Student: Which surface of Hypoxic response protein 1 does this nanobody cover?

The target sequence is: MKVKDVMHKGTTCVEPSTSVREIAKRMREGDIGAIPVKADNRLVGIVTDRDITCRALADSGDLAKMTAKDVMTKDVVCCSPDDDIKVAIEAMEAKQIRRLPVTDSHKTMIGMLSLGDISHKVSKELSGEALRAVSGHHA

The starting binder is: QLQLVESGGGLVQAGGSMRLSCAASGTEFAKYMGWHRQAPGKQRELVAKIAYSYPTYDDSVKGRFTISRDNTKNTVYLQMNSLKVEDTAVYYCAAQGPLSNVFDYWGQGTQVTVSS

The predicted pose of the binder on its target:
């Protein structure tokens, strides 16, 4: 099972110039804790709710002027659409994160993989196998 | 910045064994680390790669080579057994950097020569 078979294609991203206030609104509206930052169609970082708390709110600077560029995390583990899901799970465990950006070989943002996506896909496959097994009919 | 230093190369007889080491230094830990090789006049090719605990091998080395990783020493190893003359090449350690899913960082290479 590959990342591309499980991932959520296309994702809402922000630009480096997007204000922290706007990012927080998108996090609330989407019920998400991490938003990728994209420039020139390439992933350049991720803003987390922890980034906003620790880097925007704790700083003495003017919060109204702070942007994704000011607070984003740049040390980001990505996965490839062709990676085995087991590799992605190990990355989530090692980094203690629940979401990974999916990029191609040119750093183009393709989508997002979450632990929830993996769980949902596995559950659907198990349910489909059980249904086929109990249906057992012939034409 | 991630820096990679290979060691362990040299001359070995066909059928013999050799272990390559690659020490990584820097502020980040790569998802993939691996070994590539380049024989004279040939293109560089992937030999083996490892993502955390999950290894992948080129078909030409399966069953003979083993890649492993010691996260406490920030080191990746390539154990090469049953060596053949066609395994003669410069072996390069490589790693993926942040925001990337390609091998962006490369060591200097170490020569492995297998004599008949």
């Amino acid at each position: 099972m590959k990342v591309k078979d499980v991932m959520h294609k296309g994702t809402t991203c922000v630009e480096p110039s997007t204000s922290v206030r706007e990012i927080a609104k998108r996090m609330r509206e989407g019920d998400i804790g991490a938003i990728p930052v994209k420039a020139d169609n390439r992933l350049v970082g991720i803003v987390t709710d922890r980034d906003i708390t620790c880097r925007a709110l704790a700083d003495s600077g003017d919060l109204a002027k702070m942007t994704a560029k000011d607070v984003m995390t740049k040390d980001v583990v990505c996965c490839s659409p062709d990676d085995d899901i087991k590799v992605a799970i190990e990355a989530m465990e090692a980094k203690q994160i629940r979401r990974l950006p999916v990029t191609d070989s040119h750093k183009t943002m393709i989508g997002m993989l979450s632990l929830g996506d993996i769980s949902h896909k596995v559950s659907k496959e198990l349910s489909g196998e059980a249904l086929r097994a109990v249906s057992g009919h012939h034409a | 910045q991630l820096q990679l230093v290979e060691s362990g190369g040299g001359l070995v007889q066909a059928g013999g064994s050799m272990r390559l080491s690659c020490a990584a230094s820097g502020t980040e830990f790569a998802k993939y680390m691996g070994w590539h090789r380049q024989a004279p006049g040939k293109q560089r090719e992937l030999v083996a790669k490892i993502a955390y605990s999950y290894p992948t091998y080129d078909d030409s080395v399966k069953g003979r080579f083993t890649i492993s990783r010691d996260n406490t020493k920030n080191t990746v190893y390539l154990q090469m057994n049953s060596l053949k003359v066609e395994d003669t090449a410069v072996y390069y350690c490589a790693a993926q950097g942040p925001l990337s899913n390609v091998f962006d960082y490369w060591g200097q290479g170490t020569q492995v020569t297998v004599s008949s």

Tutor: Binder CDR1 and CDR2 meet target D83 and the helix bearing V87, E90, A91 and A94. CDR3 covers neighbouring target strands and loops, including L43, V76, S80 and T103. Numbering runs sequentially along each chain, with no antibody scheme. Every structure and outcome here is computed, not measured.

Student: Would you expect the binder mutation K31L to destabilise the complex?

Tutor: No, it is likely stabilised, and this candidate becomes the incumbent, the best so far. In CDR1, leucine gives up lysine's salt bridge to target D83 and hydrogen bond to C78, keeps V77 and V87, and adds C79. This greasy patch apparently suits a nonpolar side chain.

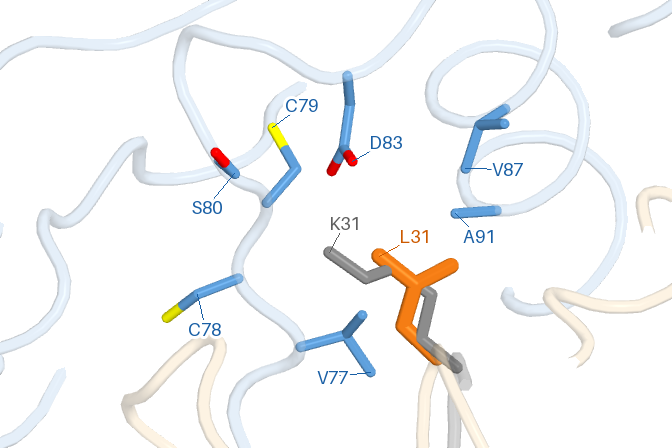
K31L near target V77, C79, D83 and V87, with the old side chain gray, the new orange and target residues blue. Here and below, any dashes link polar atoms that lie close in one sampled model; the text counts only contacts that most of the models share.

Student: With N101Q, would the complex be more or less stable?

Tutor: Less stable, by prediction. In CDR3, asparagine hydrogen-bonds to the target's T103 backbone. Glutamine bonds to the C78 and C79 backbones and T103's side chain, but binder S100 and D104 lose target K107. The extra length may displace the loop.

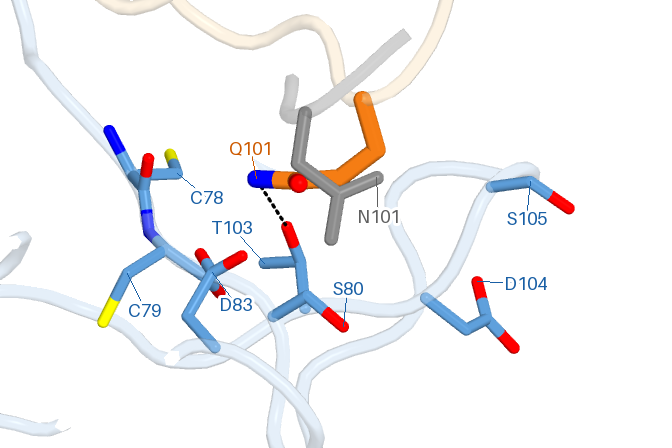
N101Q beside target C78, C79, S80 and T103.

Student: Where does Y52S+L99F stand against the incumbent?

Tutor: Far behind in predicted binding. In CDR2, serine trades tyrosine's contacts with target A91 and A94 for E90. In CDR3, phenylalanine keeps leucine's partners, target L43, V44 and V76, and adds G45 and K74. Lost helix coverage or crowding could be responsible.

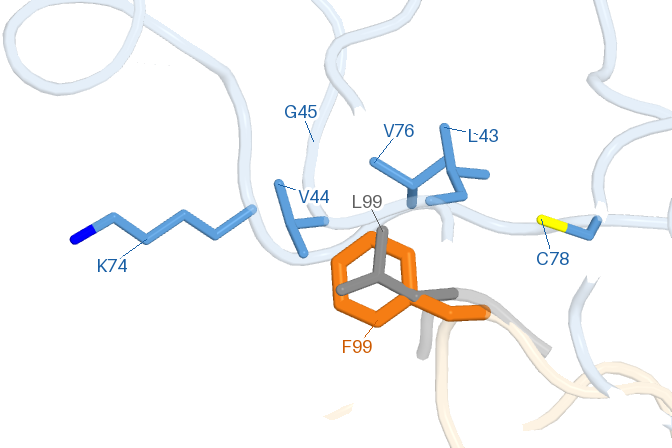
L99F among target L43, V44, G45, K74 and V76.

Student: Would P98L destabilise the complex?

Tutor: No, stability likely stays the same, so proline remains. Leucine extends this CDR3 position's reach from target D75 to V76 and V77, while binder L31 loses target C79. Touching more residues need not help.

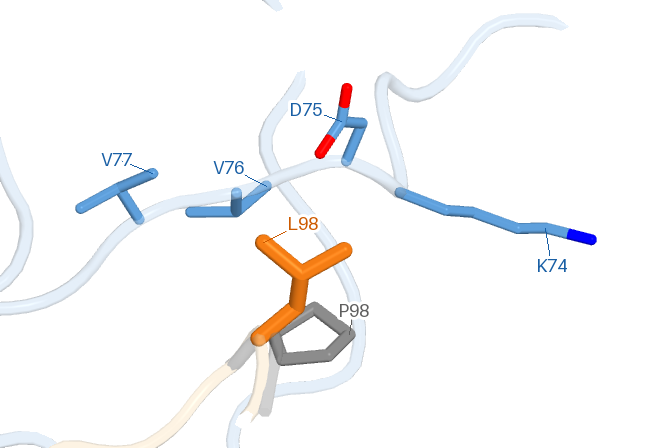
P98L alongside target D75, V76 and V77.

Student: Would E28D+S100L make the complex more or less stable?

Tutor: Much less stable, the prediction says. Binder E28 in CDR1 lies near the like-charged target D75, and binder S100 rests against target K107. The candidate has no reliable placement, so contacts cannot explain the drop.

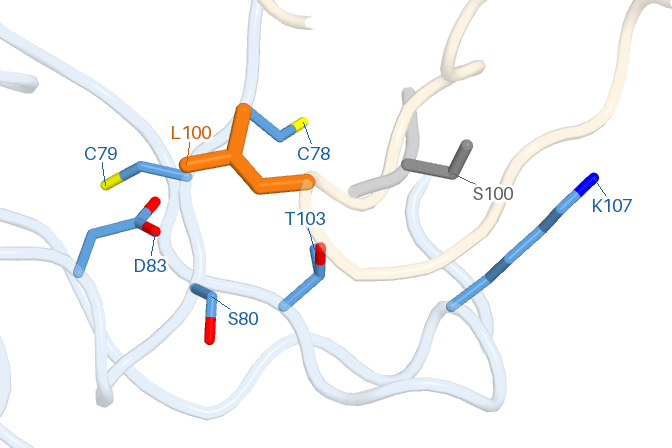
S100L laid onto the earlier design's pose, near target C78, T103 and K107.

Student: How does F29M+N101Q compare with the incumbent?

Tutor: It is predicted to fall behind. Either side chain at binder position 29 only grazes the target. Glutamine again bonds to target C79 and T103 while the K107 contacts disappear, echoing N101Q alone.

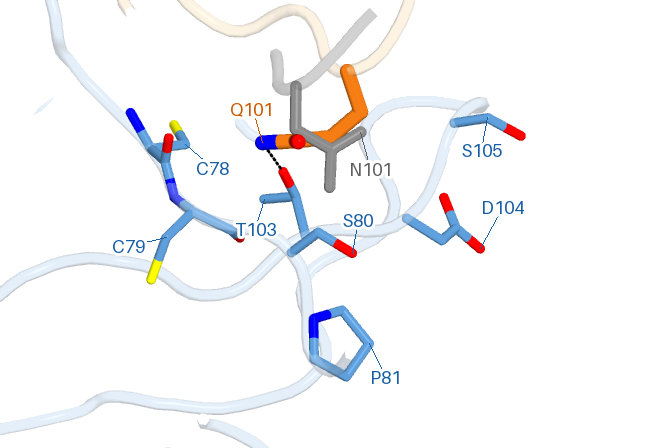
N101Q near target C79, S80, T103 and S105.

Student: Do you expect T27Y+A51Y to destabilise the complex?

Tutor: Yes, likely severely. Binder T27 only brushes target D75, whereas binder A51 sits against target V87. Tyrosine may not fit in alanine's space, but no trustworthy arrangement emerges and neither mutation is isolated.

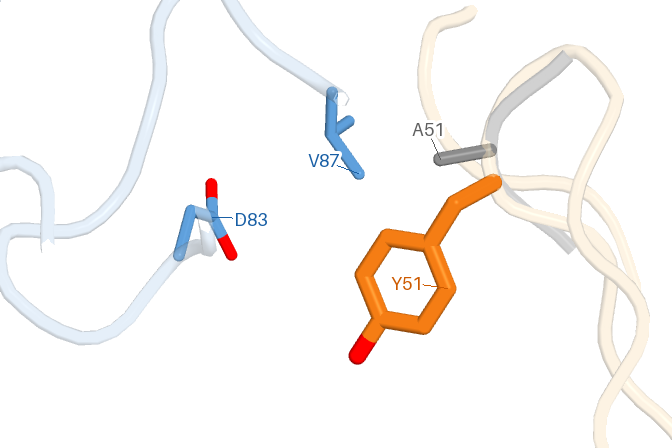
A51Y beside target D83 and V87.

Student: Is the complex more or less stable with T27V?

Tutor: About equally stable, as modelled, so threonine stays. Its faint touch on target D75 gives way to no lasting contact, suggesting that this CDR1 position contributes little.

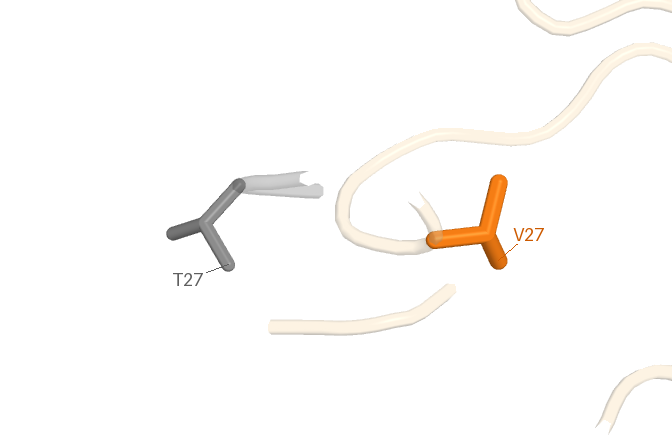
T27V with the old binder laid onto the new pose and no target residue close enough to draw.

Student: Where does L31F+Y54H stand?

Tutor: Level with the incumbent in predicted binding, and it is not kept. Phenylalanine holds target V77 and V87 while exchanging C79 for A91. In CDR2, histidine retains tyrosine's contacts with target K86 and V87 and adds a hydrogen bond to E90, without evident net gain.

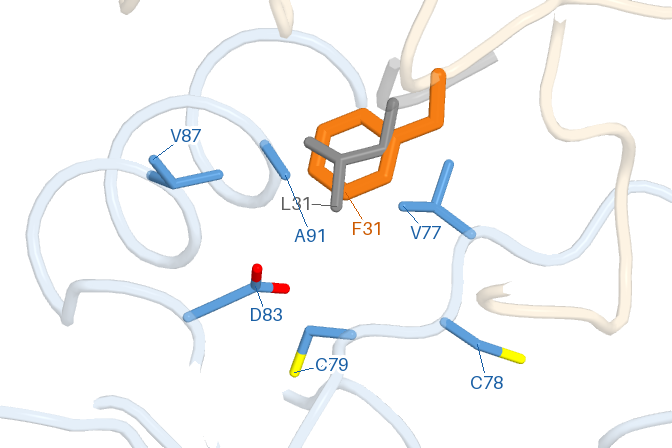
L31F among target V77, C79, V87 and A91.

Student: Would L99V+S100D destabilise the complex?

Tutor: Yes, a large loss is expected, with no dependable binding geometry. Valine may fall short of leucine's contacts with target L43, V44 and V76. Aspartate might seem suited to serine's neighbour, target K107, but its own effect is unknown.

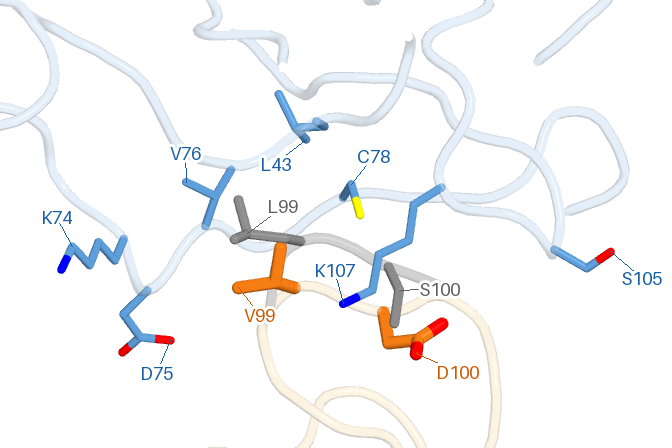
L99V+S100D near target L43, V76 and K107.

Student: Would S100R+N101F leave it more or less stable?

Tutor: Far less stable, by prediction, and the new contacts are uncertain. Arginine could repel target K107, which serine touches, while phenylalanine adds bulk and cannot replace asparagine's hydrogen bond to target T103.

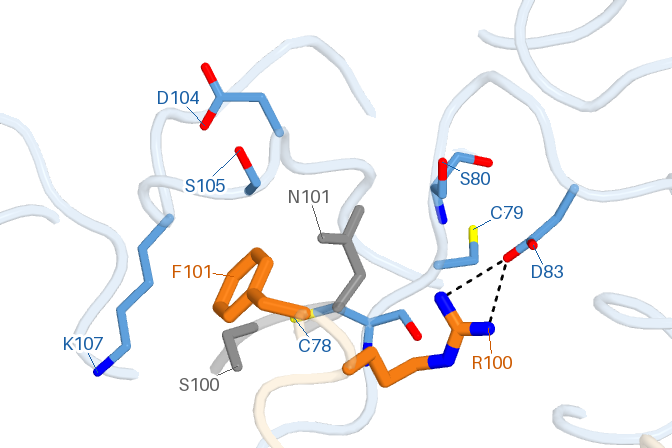
S100R+N101F near target S80, D104 and K107.

Student: Where does N101L fall relative to the incumbent?

Tutor: Behind, as computed. Leucine touches target C78, C79, S80, T103 and D104, but the hydrogen bond to T103 goes, as do the binder's contacts with target K107. Nonpolar packing seems a poor substitute here.

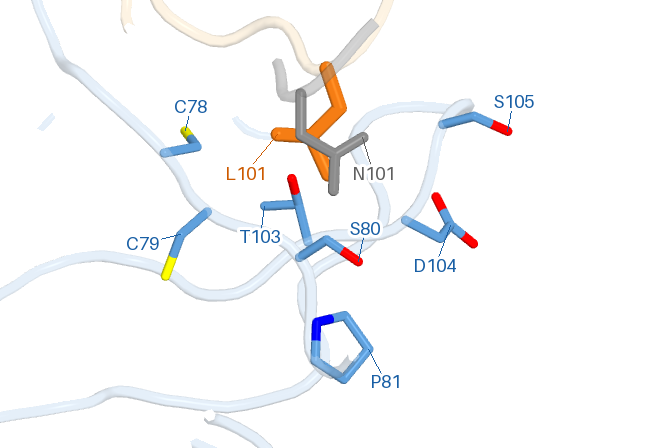
N101L among target C78, C79, S80 and T103.

Student: Should Y32D+L99D destabilise the complex?

Tutor: Yes, likely by a wide margin, and the binder finds no convincing position. One aspartate replaces a CDR1 tyrosine that hydrogen-bonds to target D83, inviting repulsion. The other puts charge where leucine meets hydrophobic target L43 and V76. Either could be costly.

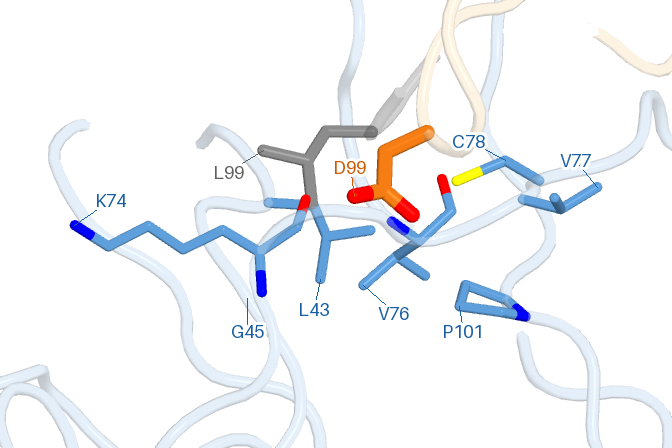
L99D laid onto the earlier design's pose, near target L43, K74 and V76.

Student: With A30V+V102L, is the complex more or less stable?

Tutor: More stable, by prediction, so both mutations join K31L in the incumbent. In CDR3, leucine keeps valine's contact with target S105 and also reaches K107. Binder position 30 has no persistent contact before or after, though its neighbours F29 and L31 gain target A94 and A91, respectively. The credit cannot be divided.

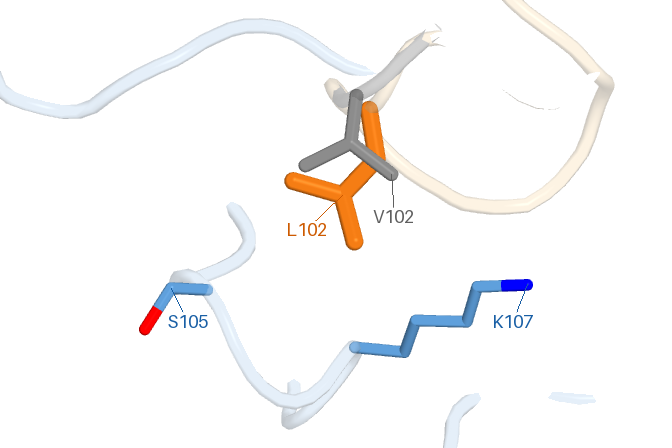
V102L beside target S105 and K107.

Student: How does Y32L+L99Q stand against this incumbent?

Tutor: Far behind in expected binding. Binder position 32 loses its hydrogen bonds to target S80 and D83. Glutamine preserves binder L99's contacts and adds bonds to the target's V44 and K74 backbones, which may not repay the cost of burying an amide.

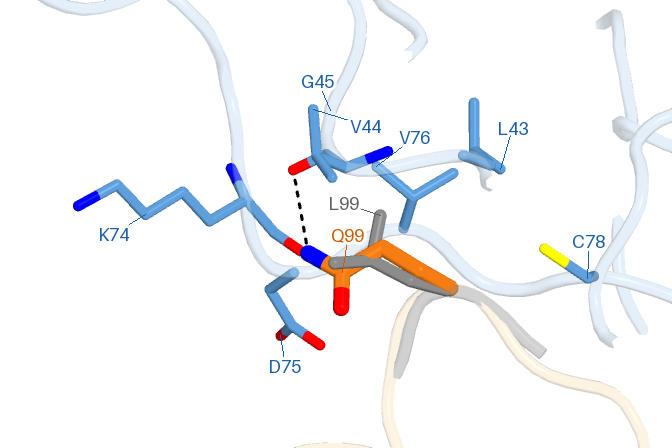
L99Q among target L43, V44, K74 and V76.

Student: Would you expect Y32R+N101S to destabilise the complex?

Tutor: No, it is likely stabilised, and this candidate becomes the incumbent. Arginine replaces tyrosine's hydrogen bonds with a salt bridge to target D83. Serine loses asparagine's bond to target C79 but engages both the backbone and side chain of T103. Charge pairing and a compact polar fit are both plausible contributors.

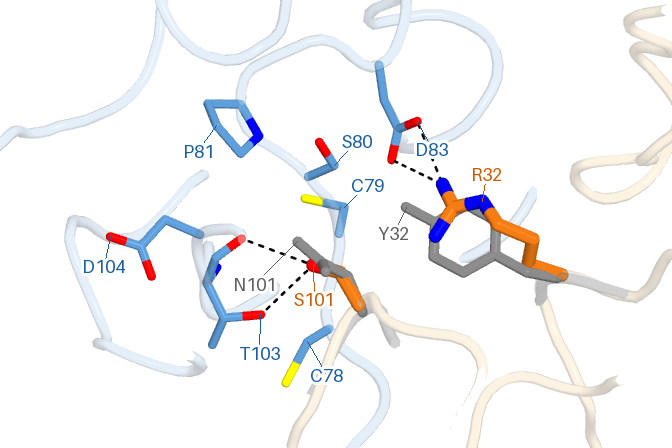
Y32R+N101S near target C79, S80, D83 and T103.

Student: Would L31V+Y52R make it more or less stable?

Tutor: About equally stable, as modelled, so neither is kept. Valine retains target V77 but loses V87 and A91. Arginine lies against target E90 and A94 as tyrosine does, and binder S53 regains a backbone hydrogen bond to target E90, perhaps compensating.

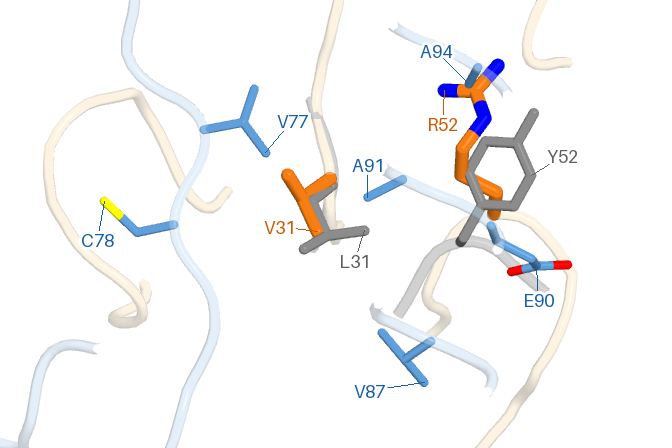
L31V+Y52R near target V77, V87, E90 and A94.

Student: Where does P98R+L99Y stand?

Tutor: Behind the incumbent, by prediction. Arginine adds a salt bridge to proline's partner, target D75. Tyrosine keeps leucine's contacts and bonds to the target's V44 and K74 backbones. These gains leave the decline unexplained.

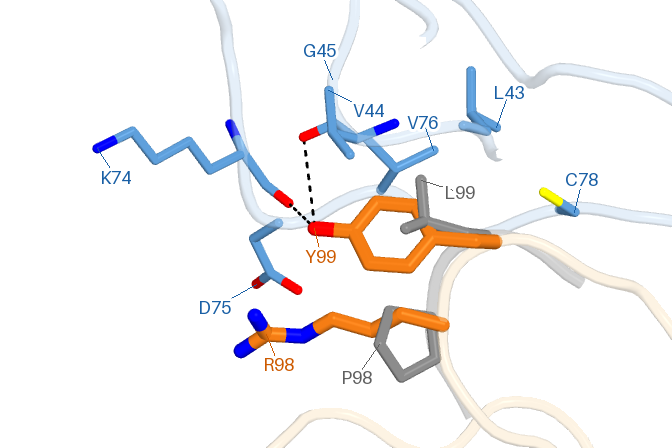
P98R+L99Y beside target V44, K74, D75 and V76.

Student: Which design is best overall?

Tutor: The one carrying A30V+K31L+Y32R+N101S+V102L, which is predicted to bind far better than the start, with a confidently modelled interface.

Its sequence is: QLQLVESGGGLVQAGGSMRLSCAASGTEFVLRMGWHRQAPGKQRELVAKIAYSYPTYDDSVKGRFTISRDNTKNTVYLQMNSLKVEDTAVYYCAAQGPLSSLFDYWGQGTQVTVSS

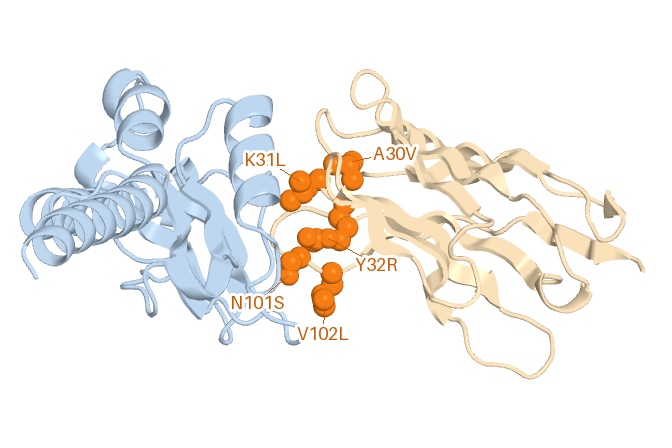
The whole final complex, with the target pale blue, the binder pale orange and side chains that differ from the start as orange spheres.

Student: What does this target want from a binder?

Tutor: In CDR1, the predictions favor a nonpolar residue at 31 against target V77 and V87, the only gain traced to a single mutation. They also favor arginine at 32, facing target D83, together with a small polar residue at binder 101 that hydrogen-bonds to target T103.

Elsewhere in CDR3, they favor leucine at 99 against target L43, V44 and V76, though every replacement comes with a second mutation. Binder S100, D104 and L102, the last arriving with V30, hold target K107. CDR2 covers the helix, where R52 or H54 appears tolerated in the pairs tried.

The predictions argue against glutamine or leucine at binder 101. Less certainly, since the evidence comes from pairs, they disfavor bulk at 51, serine at 52, aspartate or leucine at 32, and replacing S100.